The target here was bL17, a protein of the large subunit of the bacterial ribosome, and the sequence used may be one domain of it.

Target sequence: MRHRKKGRSLSRTASHRKATLRNMATSLFRHERIETTTAKAKELRPYAERLITMARRGDLHSRRLAARHVADREVLGKLFTDIAPRFQERPGGYTRILKLGHRKGDAAEMALIELVERTDA

The binder we started from was a nanobody, a single antibody domain that meets its target mainly through three loops, CDR1 to CDR3.

Starting nanobody: QVQLQESGGGLVQAGGSLRLSCAASGSISGFTHLGWYRQAPGKLRELVAAILSGGFTYYADSVKGRFTISRDNAKNTVYLQMNSLKAEDTAVYYCNANNDGYRDDEDYWGQGTQVTVSS

Numbering simply runs along each chain as shown. Everything that follows, structures and outcomes alike, was computed; nothing was measured, so whether any of these designs really binds is unknown.

In its modelled pose, the starting nanobody lay against a target strand running from Arg96 to Arg103, a stretch that mixes greasy and positively charged residues. His33 in CDR1 and Leu52 in CDR2 rested on the target's Leu98, and Leu52 also touched Arg96. From the framework, Leu47 covered Leu98 and Leu100 and paired backbone to backbone with Leu100. Tyr37 hydrogen-bonded to the backbone of Lys99 and lay against that residue, while Leu44 sat on His102. In CDR3, Asp100 formed a salt bridge with Arg45, which belongs to a neighboring target helix. That was our first template. Each design was compared with the template of the moment, and replaced it only if it was predicted to be better.

The first design carried one CDR2 mutation, Leu52 to Arg. Its effect on binding was predicted to be detrimental, so the template stayed. Leu52 had been lying against the target's Arg96 and Leu98, and with Arg there the model gave no placement we could trust. A likely reason is charge: the new side chain was positive, and so was Arg96 beside it.

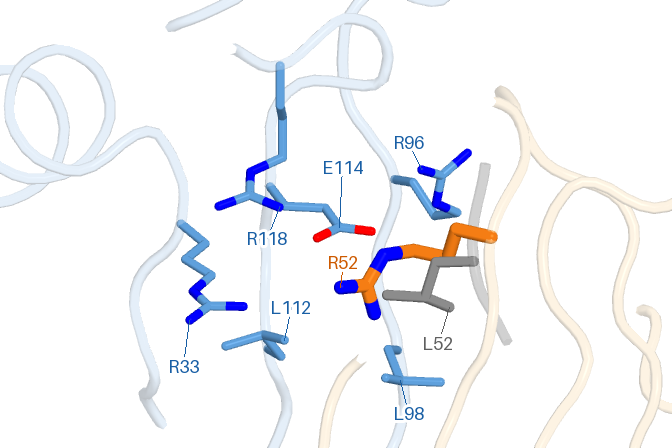
Close-up of Leu52 to Arg, with the old side chain in gray, the new one in orange and target residues, including Arg96 and Leu98, in blue. Each close-up shows one of several predicted models, with close polar atoms joined by dashes; the description keeps to bonds found in a majority of the models.

Next came a pair, Gly54 to Asp in CDR2 and Asp100 to Gln in CDR3. Binding of the target by this binder was predicted to improve, and both mutations were carried into the new template. Gly54 had made no steady contact, whereas Asp54 formed a salt bridge with the target's Arg96. Asp100 gave up its salt bridge with Arg45, and Gln100 instead hydrogen-bonded to the backbone of Ile97 and lay against it. The whole pose shifted too: binder Asp105 now paired with Lys99, and Tyr37 no longer packed there. Opposite charges meeting at Arg96 probably helped, but the two mutations were never separated.

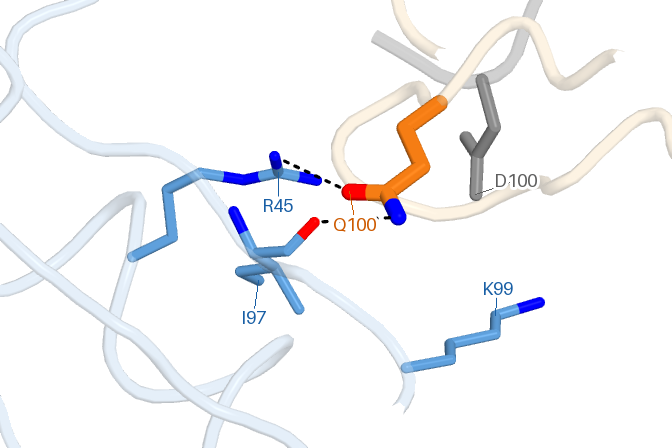
Close-up of Asp100 to Gln, the old binder laid onto the new pose, with target residues Arg45, Ile97 and Lys99.

The next design combined Tyr58 to Leu in CDR2 with Asp105 to Met in CDR3. With both in place, binding was predicted to be far weaker than for the template, which was kept. Tyr58 had covered the target's Leu98, Leu100 and Leu112, and Asp105 had bridged Lys42 and Lys99. No reliable pose came back for the variant. Methionine has no charge to offer two lysines, which may account for part of the loss; the share due to Tyr58 is unknown.

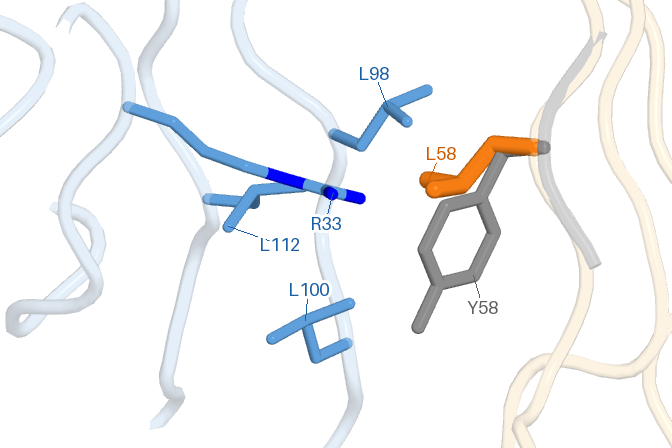
Close-up of Tyr58 to Leu, the variant laid onto the earlier design's pose, with target residues Leu98, Leu100 and Leu112.

Then three mutations went in together: Tyr58 to Met, Gly101 to Gln and Asp105 to Tyr. Their combined effect on binding was predicted to be strongly detrimental, and the template did not change. The same two contact residues were replaced again, while Gly101, in CDR3, had touched nothing steadily. The model could not settle on a pose. Once more a negative charge facing Lys42 and Lys99 was gone, a plausible contributor, though three simultaneous changes cannot be told apart.

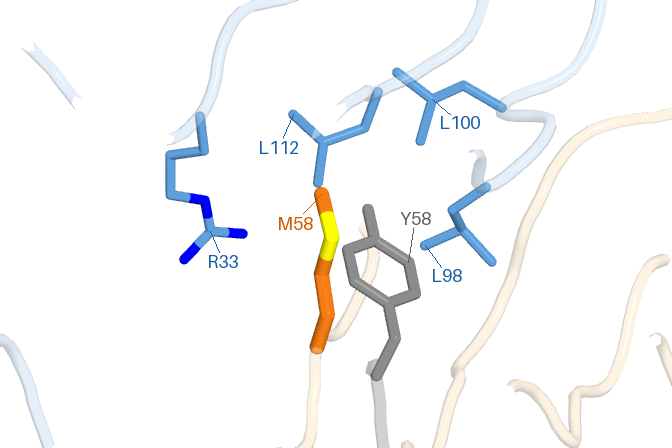
Close-up of Tyr58 to Met, with target residues Leu98, Leu100 and Leu112.

Another triple followed: Phe56 to Trp and Tyr58 to Phe in CDR2, and Tyr102 to Ala in CDR3. Binding of the target was predicted to deteriorate sharply, so the template stood. Phe56 had lain against the target's Arg96, Leu98 and Glu114, Tyr58 against its three leucines, and Tyr102 against Pro46. The variant's own contacts could not be read with any confidence. Phenylalanine at 58 keeps the ring and loses only the hydroxyl, but nothing here shows which of the three mutations did the damage.

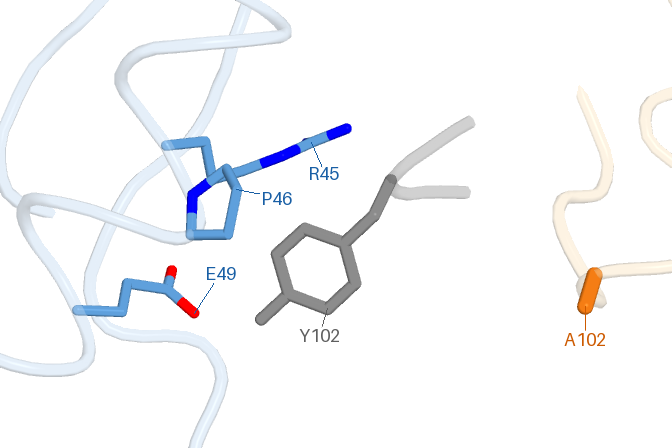
Close-up of Tyr102 to Ala, the variant laid onto the earlier design's pose, with target residues Arg45, Pro46 and Glu49.

We returned to position 52 with a single mutation, Leu52 to Lys. With it in place, binding was predicted to be far weaker than for the template, and it was dropped. The old leucine had again been resting on the target's Arg96 and Leu98; the lysine gave no dependable pose. As with arginine, a positive side chain had been put next to Arg96, and repulsion is the likeliest reason.

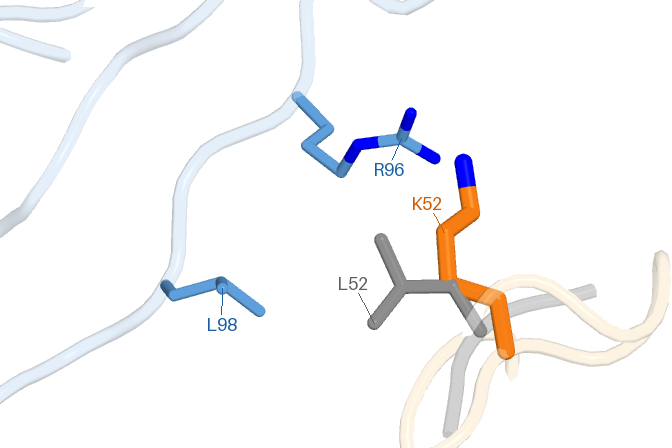
Close-up of Leu52 to Lys, with target residues Arg96 and Leu98.

The next design changed Tyr102 to Met in CDR3. The effect on binding was predicted to be detrimental, and the template was retained. Tyr102 had been sitting on the target's Pro46, at the edge of the helix side of the site. We had no trustworthy pose for the methionine, so the contacts leave the cause open.

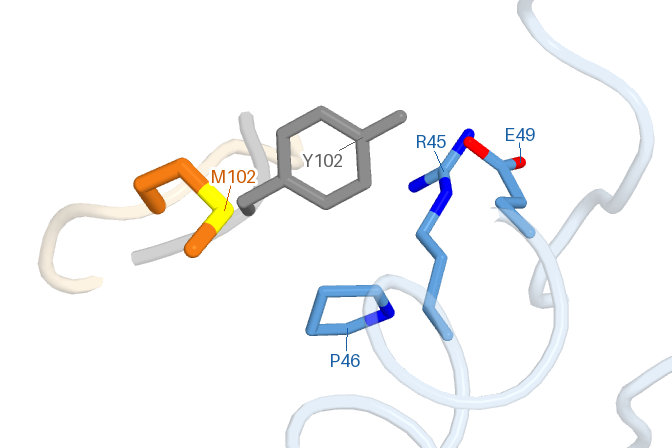
Close-up of Tyr102 to Met, with target residues Arg45, Pro46 and Glu49.

At the same position we then had Tyr102 to Asn. Binding of the target was predicted to remain comparable, which was not enough to replace the template. Asn102 touched nothing steadily, so the contact with Pro46 was lost at no visible cost. Elsewhere the contacts were reshuffled: His33, Leu47 and Ala50 of the binder now lay against Leu98, while Leu52 left Leu98, Phe56 left Arg96, and Asp105 lost its salt bridge with Lys99. Those gains and losses may have balanced.

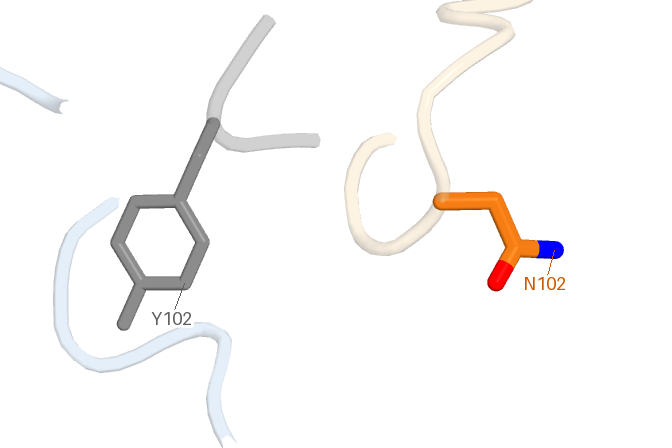
Close-up of Tyr102 to Asn, the old binder laid onto the new pose, with no target residue close enough to be drawn.

In CDR1, the mutation was His33 to Tyr. With it in place, binding was predicted to be far stronger than for the template, and it became the new one. His33 had hydrogen-bonded to the backbone of the target's Ile97. Tyr33 hydrogen-bonded to the backbone of Lys99 instead, and also packed against Leu98. Leu47 and Ala50 joined it on Leu98, and Asp105 now lay along Lys42, although Leu52 lost Leu98 and Phe56 lost Arg96. Tyrosine offers both an aromatic ring and a polar hydroxyl, which probably suits a greasy side chain beside exposed backbone.

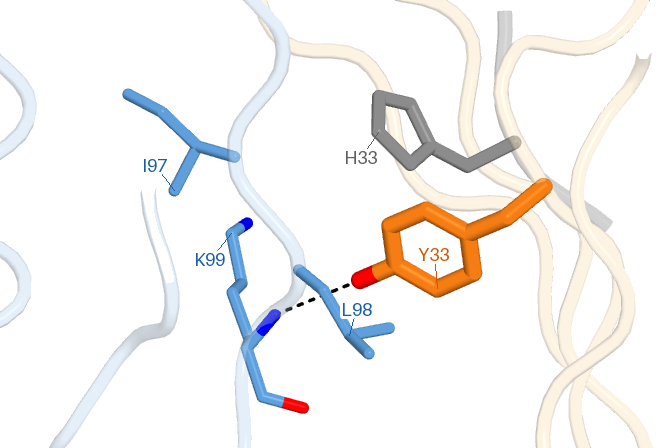
Close-up of His33 to Tyr, with target residues Ile97, Leu98 and Lys99.

Two CDR2 mutations came next, Leu52 to Thr and Phe56 to Tyr. Their combined effect on binding was predicted to be neutral, so the template was left alone. Thr52 still lay against the target's Arg96, as Leu52 had. Position 56 was only grazing the target before, near Arg33, Arg96 and Arg118, and Tyr56 did little more. Asp105 no longer packed on Lys42. Threonine, unlike lysine or arginine, brings no positive charge near Arg96, which may be why it was tolerated.

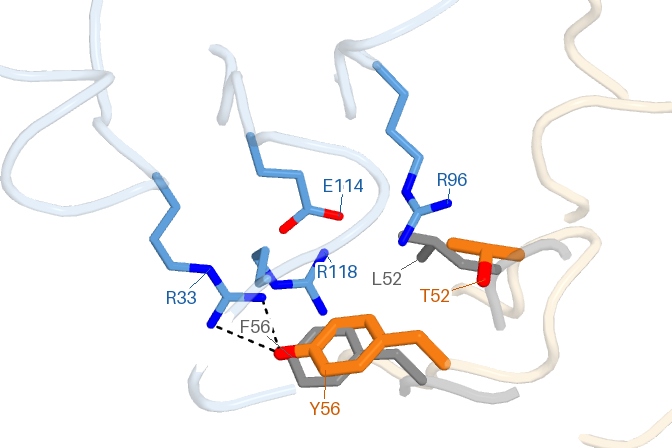
Close-up of Leu52 to Thr and Phe56 to Tyr, with target residues Arg33, Arg96, Glu114 and Arg118.

The following design had Tyr102 to Leu. Binding of the target was predicted to deteriorate, and the template remained. Leu102 left Pro46 and came only marginally near the target's Arg45. The pose moved as well: Tyr33 lost its hydrogen bond to the Lys99 backbone, and Leu47 and Ala50 came away from Leu98, while Phe56 regained Arg96. Those losses at the center probably mattered more than the contact at position 102 itself.

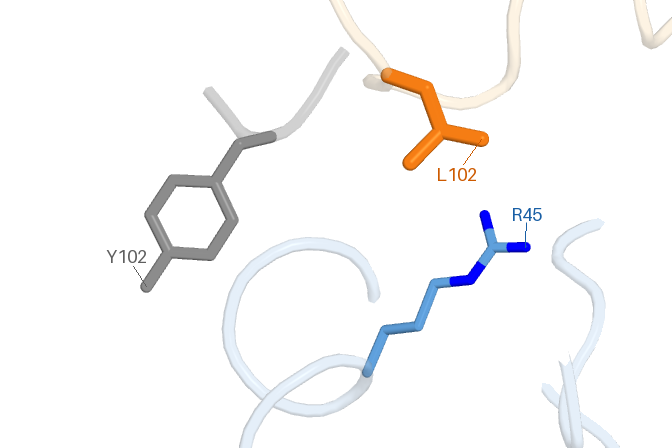
Close-up of Tyr102 to Leu, the old binder laid onto the new pose, with target residue Arg45.

CDR2 then took Ala50 to Val together with Asp54 to Tyr. With both in place, binding was predicted to be far weaker than for the template, which was kept. Ala50 had been tucked against the target's Leu98, and Asp54 had held the salt bridge with Arg96. The model found no convincing pose for the pair. Tyrosine cannot replace the negative charge facing Arg96, a probable part of the loss, but the valine may have contributed too.

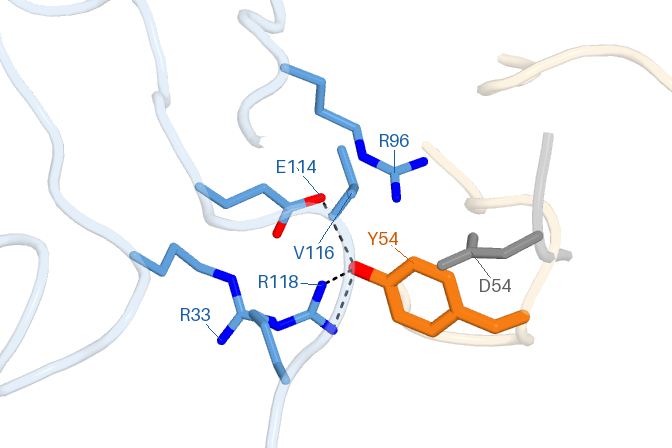
Close-up of Asp54 to Tyr, with target residues including Arg33, Arg96, Glu114 and Arg118.

Two CDR3 mutations followed, Tyr102 to Thr and Asp104 to Glu. The effect on binding was predicted to be neutral, and the template carried on unchanged. Tyr102 had lain on Pro46 and Asp104 had come just within reach of the target's Arg45; their replacements made no steady contact. Asp to Glu keeps the charge, and neither original contact seems to have counted for much.

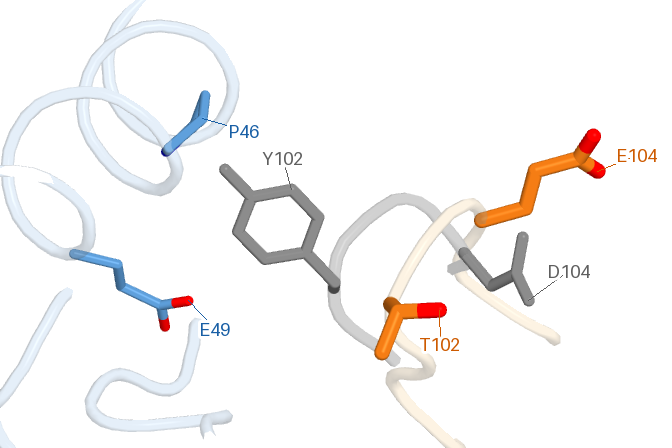
Close-up of Tyr102 to Thr and Asp104 to Glu, with target residues Pro46 and Glu49.

Further along the same loop, the next design had Asp105 to Ser and Asp107 to Gln. Binding of the target was predicted to deteriorate greatly, so both were discarded. Asp105 had bridged the target's Lys42 and Lys99, and Asp107 had also paired with Lys99. No pose could be relied on afterward. Two negative charges facing lysines had been replaced by neutral side chains, which is the likely reason.

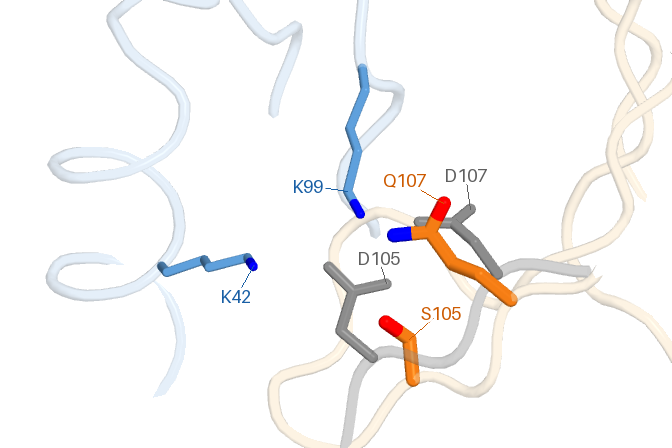
Close-up of Asp105 to Ser and Asp107 to Gln, the variant laid onto the earlier design's pose, with target residues Lys42 and Lys99.

The pair after that was Asp54 to Lys and Gln100 to Met. With these in place, binding was predicted to be far weaker than for the template, which stayed. Asp54 had been paired with the target's Arg96, and Gln100 had hydrogen-bonded to Arg45 and to the backbone of Ile97. The variant's pose was too uncertain to interpret. Lysine set a positive charge against Arg96, and methionine cannot form those hydrogen bonds; either could have been responsible.

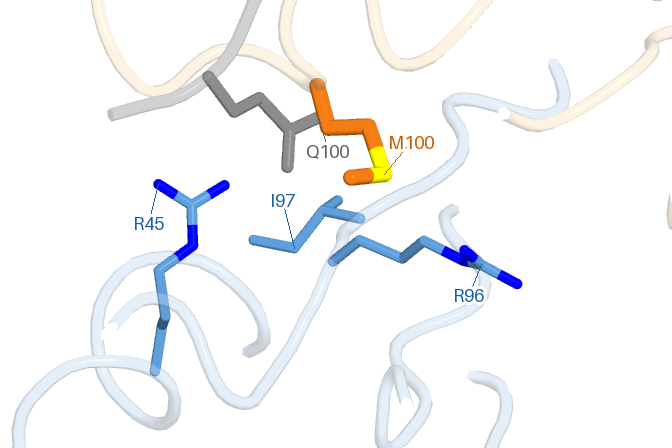
Close-up of Gln100 to Met, the variant laid onto the earlier design's pose, with target residues Arg45, Arg96 and Ile97.

Next, three mutations came together: Leu52 to Phe, Phe56 to Asn and Asn99 to Tyr. Their effect on binding was predicted to be favorable, and all three entered the new template. Phe52 lay against both Arg96 and Leu98 of the target, where Leu52 had by then reached only Arg96. Asn56 still just grazed Arg96, and Tyr99 touched nothing steadily. The larger hydrophobic ring at 52 is the most visible candidate, but the three were not tested apart.

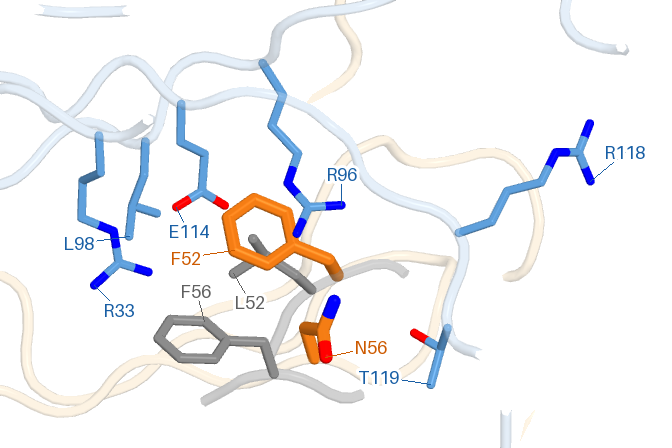
Close-up of Leu52 to Phe and Phe56 to Asn, with target residues including Arg96, Leu98 and Glu114.

On this new template, Tyr102 to Leu was tried again. Binding of the target was predicted to remain comparable, and the template was not replaced. Tyr102 no longer made any steady contact in this background, and neither did Leu102, so there was probably little to lose.

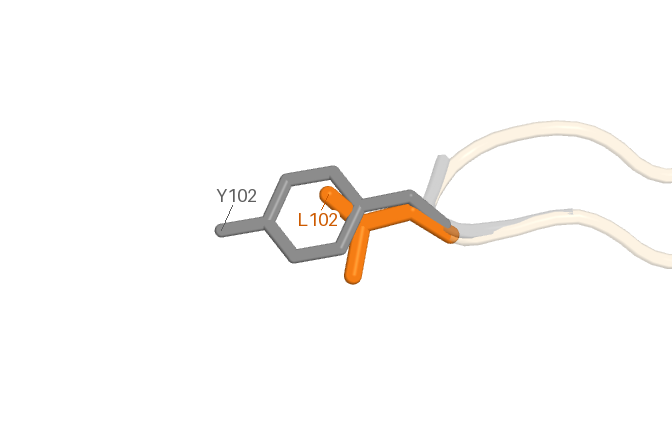
Close-up of Tyr102 to Leu, with no target residue close enough to be drawn.

Back in CDR1, the mutation was Tyr33 to Trp. With it in place, binding was predicted to be far weaker than for the template, so Tyr33 stayed. Trp33 still packed on the target's Leu98, and its hydrogen bond moved from the backbone of Lys99 to that of Ile97. Tryptophan's greater bulk may fit poorly here, but the contacts alone do not explain so large a drop.

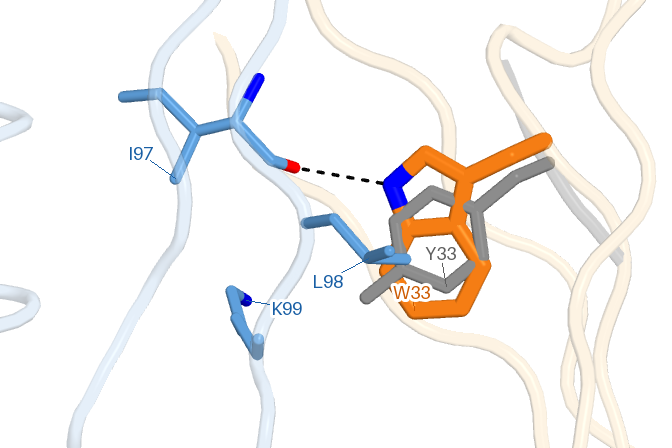
Close-up of Tyr33 to Trp, with target residues Ile97, Leu98 and Lys99.

Then came Tyr33 to Leu with Tyr58 to Leu. The combined effect on binding was predicted to be detrimental, and the template held. Leu33 kept Leu98 but lost the hydrogen bond to the Lys99 backbone. Leu58 also reached only Leu98, no longer Leu100 or Leu112. Asp105 lost its contacts with Lys42 and Lys99, while the backbone of the binder's own Arg45 gained a hydrogen bond to the target's His102. Leucine has neither ring nor hydroxyl, which probably hurt, though the two positions cannot be separated.

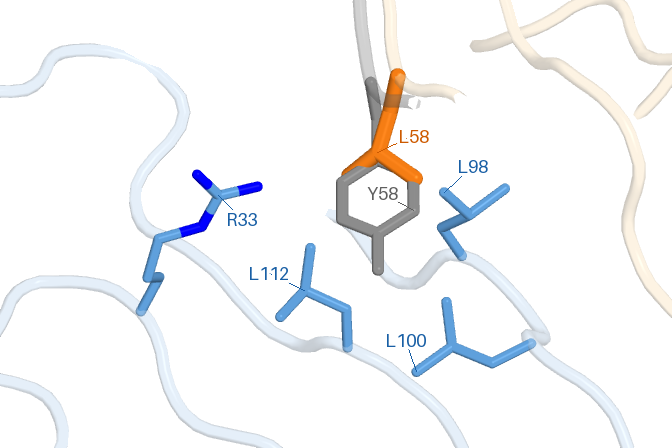
Close-up of Tyr58 to Leu, with target residues Leu98, Leu100 and Leu112.

The best design overall was therefore the template that had taken in Phe52, Asn56 and Tyr99, on top of Asp54, Gln100 and Tyr33. It was predicted to bind far better than the starting nanobody, with a confidently modelled interface.

Best design: QVQLQESGGGLVQAGGSLRLSCAASGSISGFTYLGWYRQAPGKLRELVAAIFSDGNTYYADSVKGRFTISRDNAKNTVYLQMNSLKAEDTAVYYCNANYQGYRDDEDYWGQGTQVTVSS

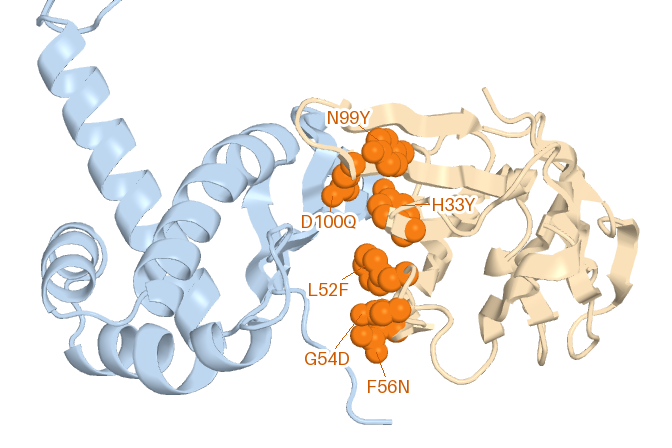
The whole final complex, with the target in pale blue, the binder in pale orange and the side chains that differ from the start as orange spheres.

So what does this target want from a binder? The predictions favor a greasy center with negative charges around it. At the center is the target's Leu98, and position 33 favors tyrosine over histidine, with tryptophan much worse. Tyr58 spans Leu98, Leu100 and Leu112 and is best left alone, though it was only ever changed in company. Position 52 wants an uncharged side chain: phenylalanine came in with a gain, threonine was tolerated alongside another change, and lysine and arginine both lost. Leu44, Leu47 and Tyr37 support the strand from the framework, but were never varied.

Around that center, the target's lysines and arginines call for acids. Asp54 faces Arg96, and Asp105 and Asp107 face Lys99, with Asp105 also reaching Lys42. Every design that removed one of these acids was predicted to be far worse, always with other mutations present. Gln100 seems useful for its hydrogen bonds, with the same caution. Position 102 looks less demanding: asparagine was neutral there, and leucine was worse in one background and neutral in another. The things to avoid are positive charge beside Arg96 and the loss of acids that face the lysines.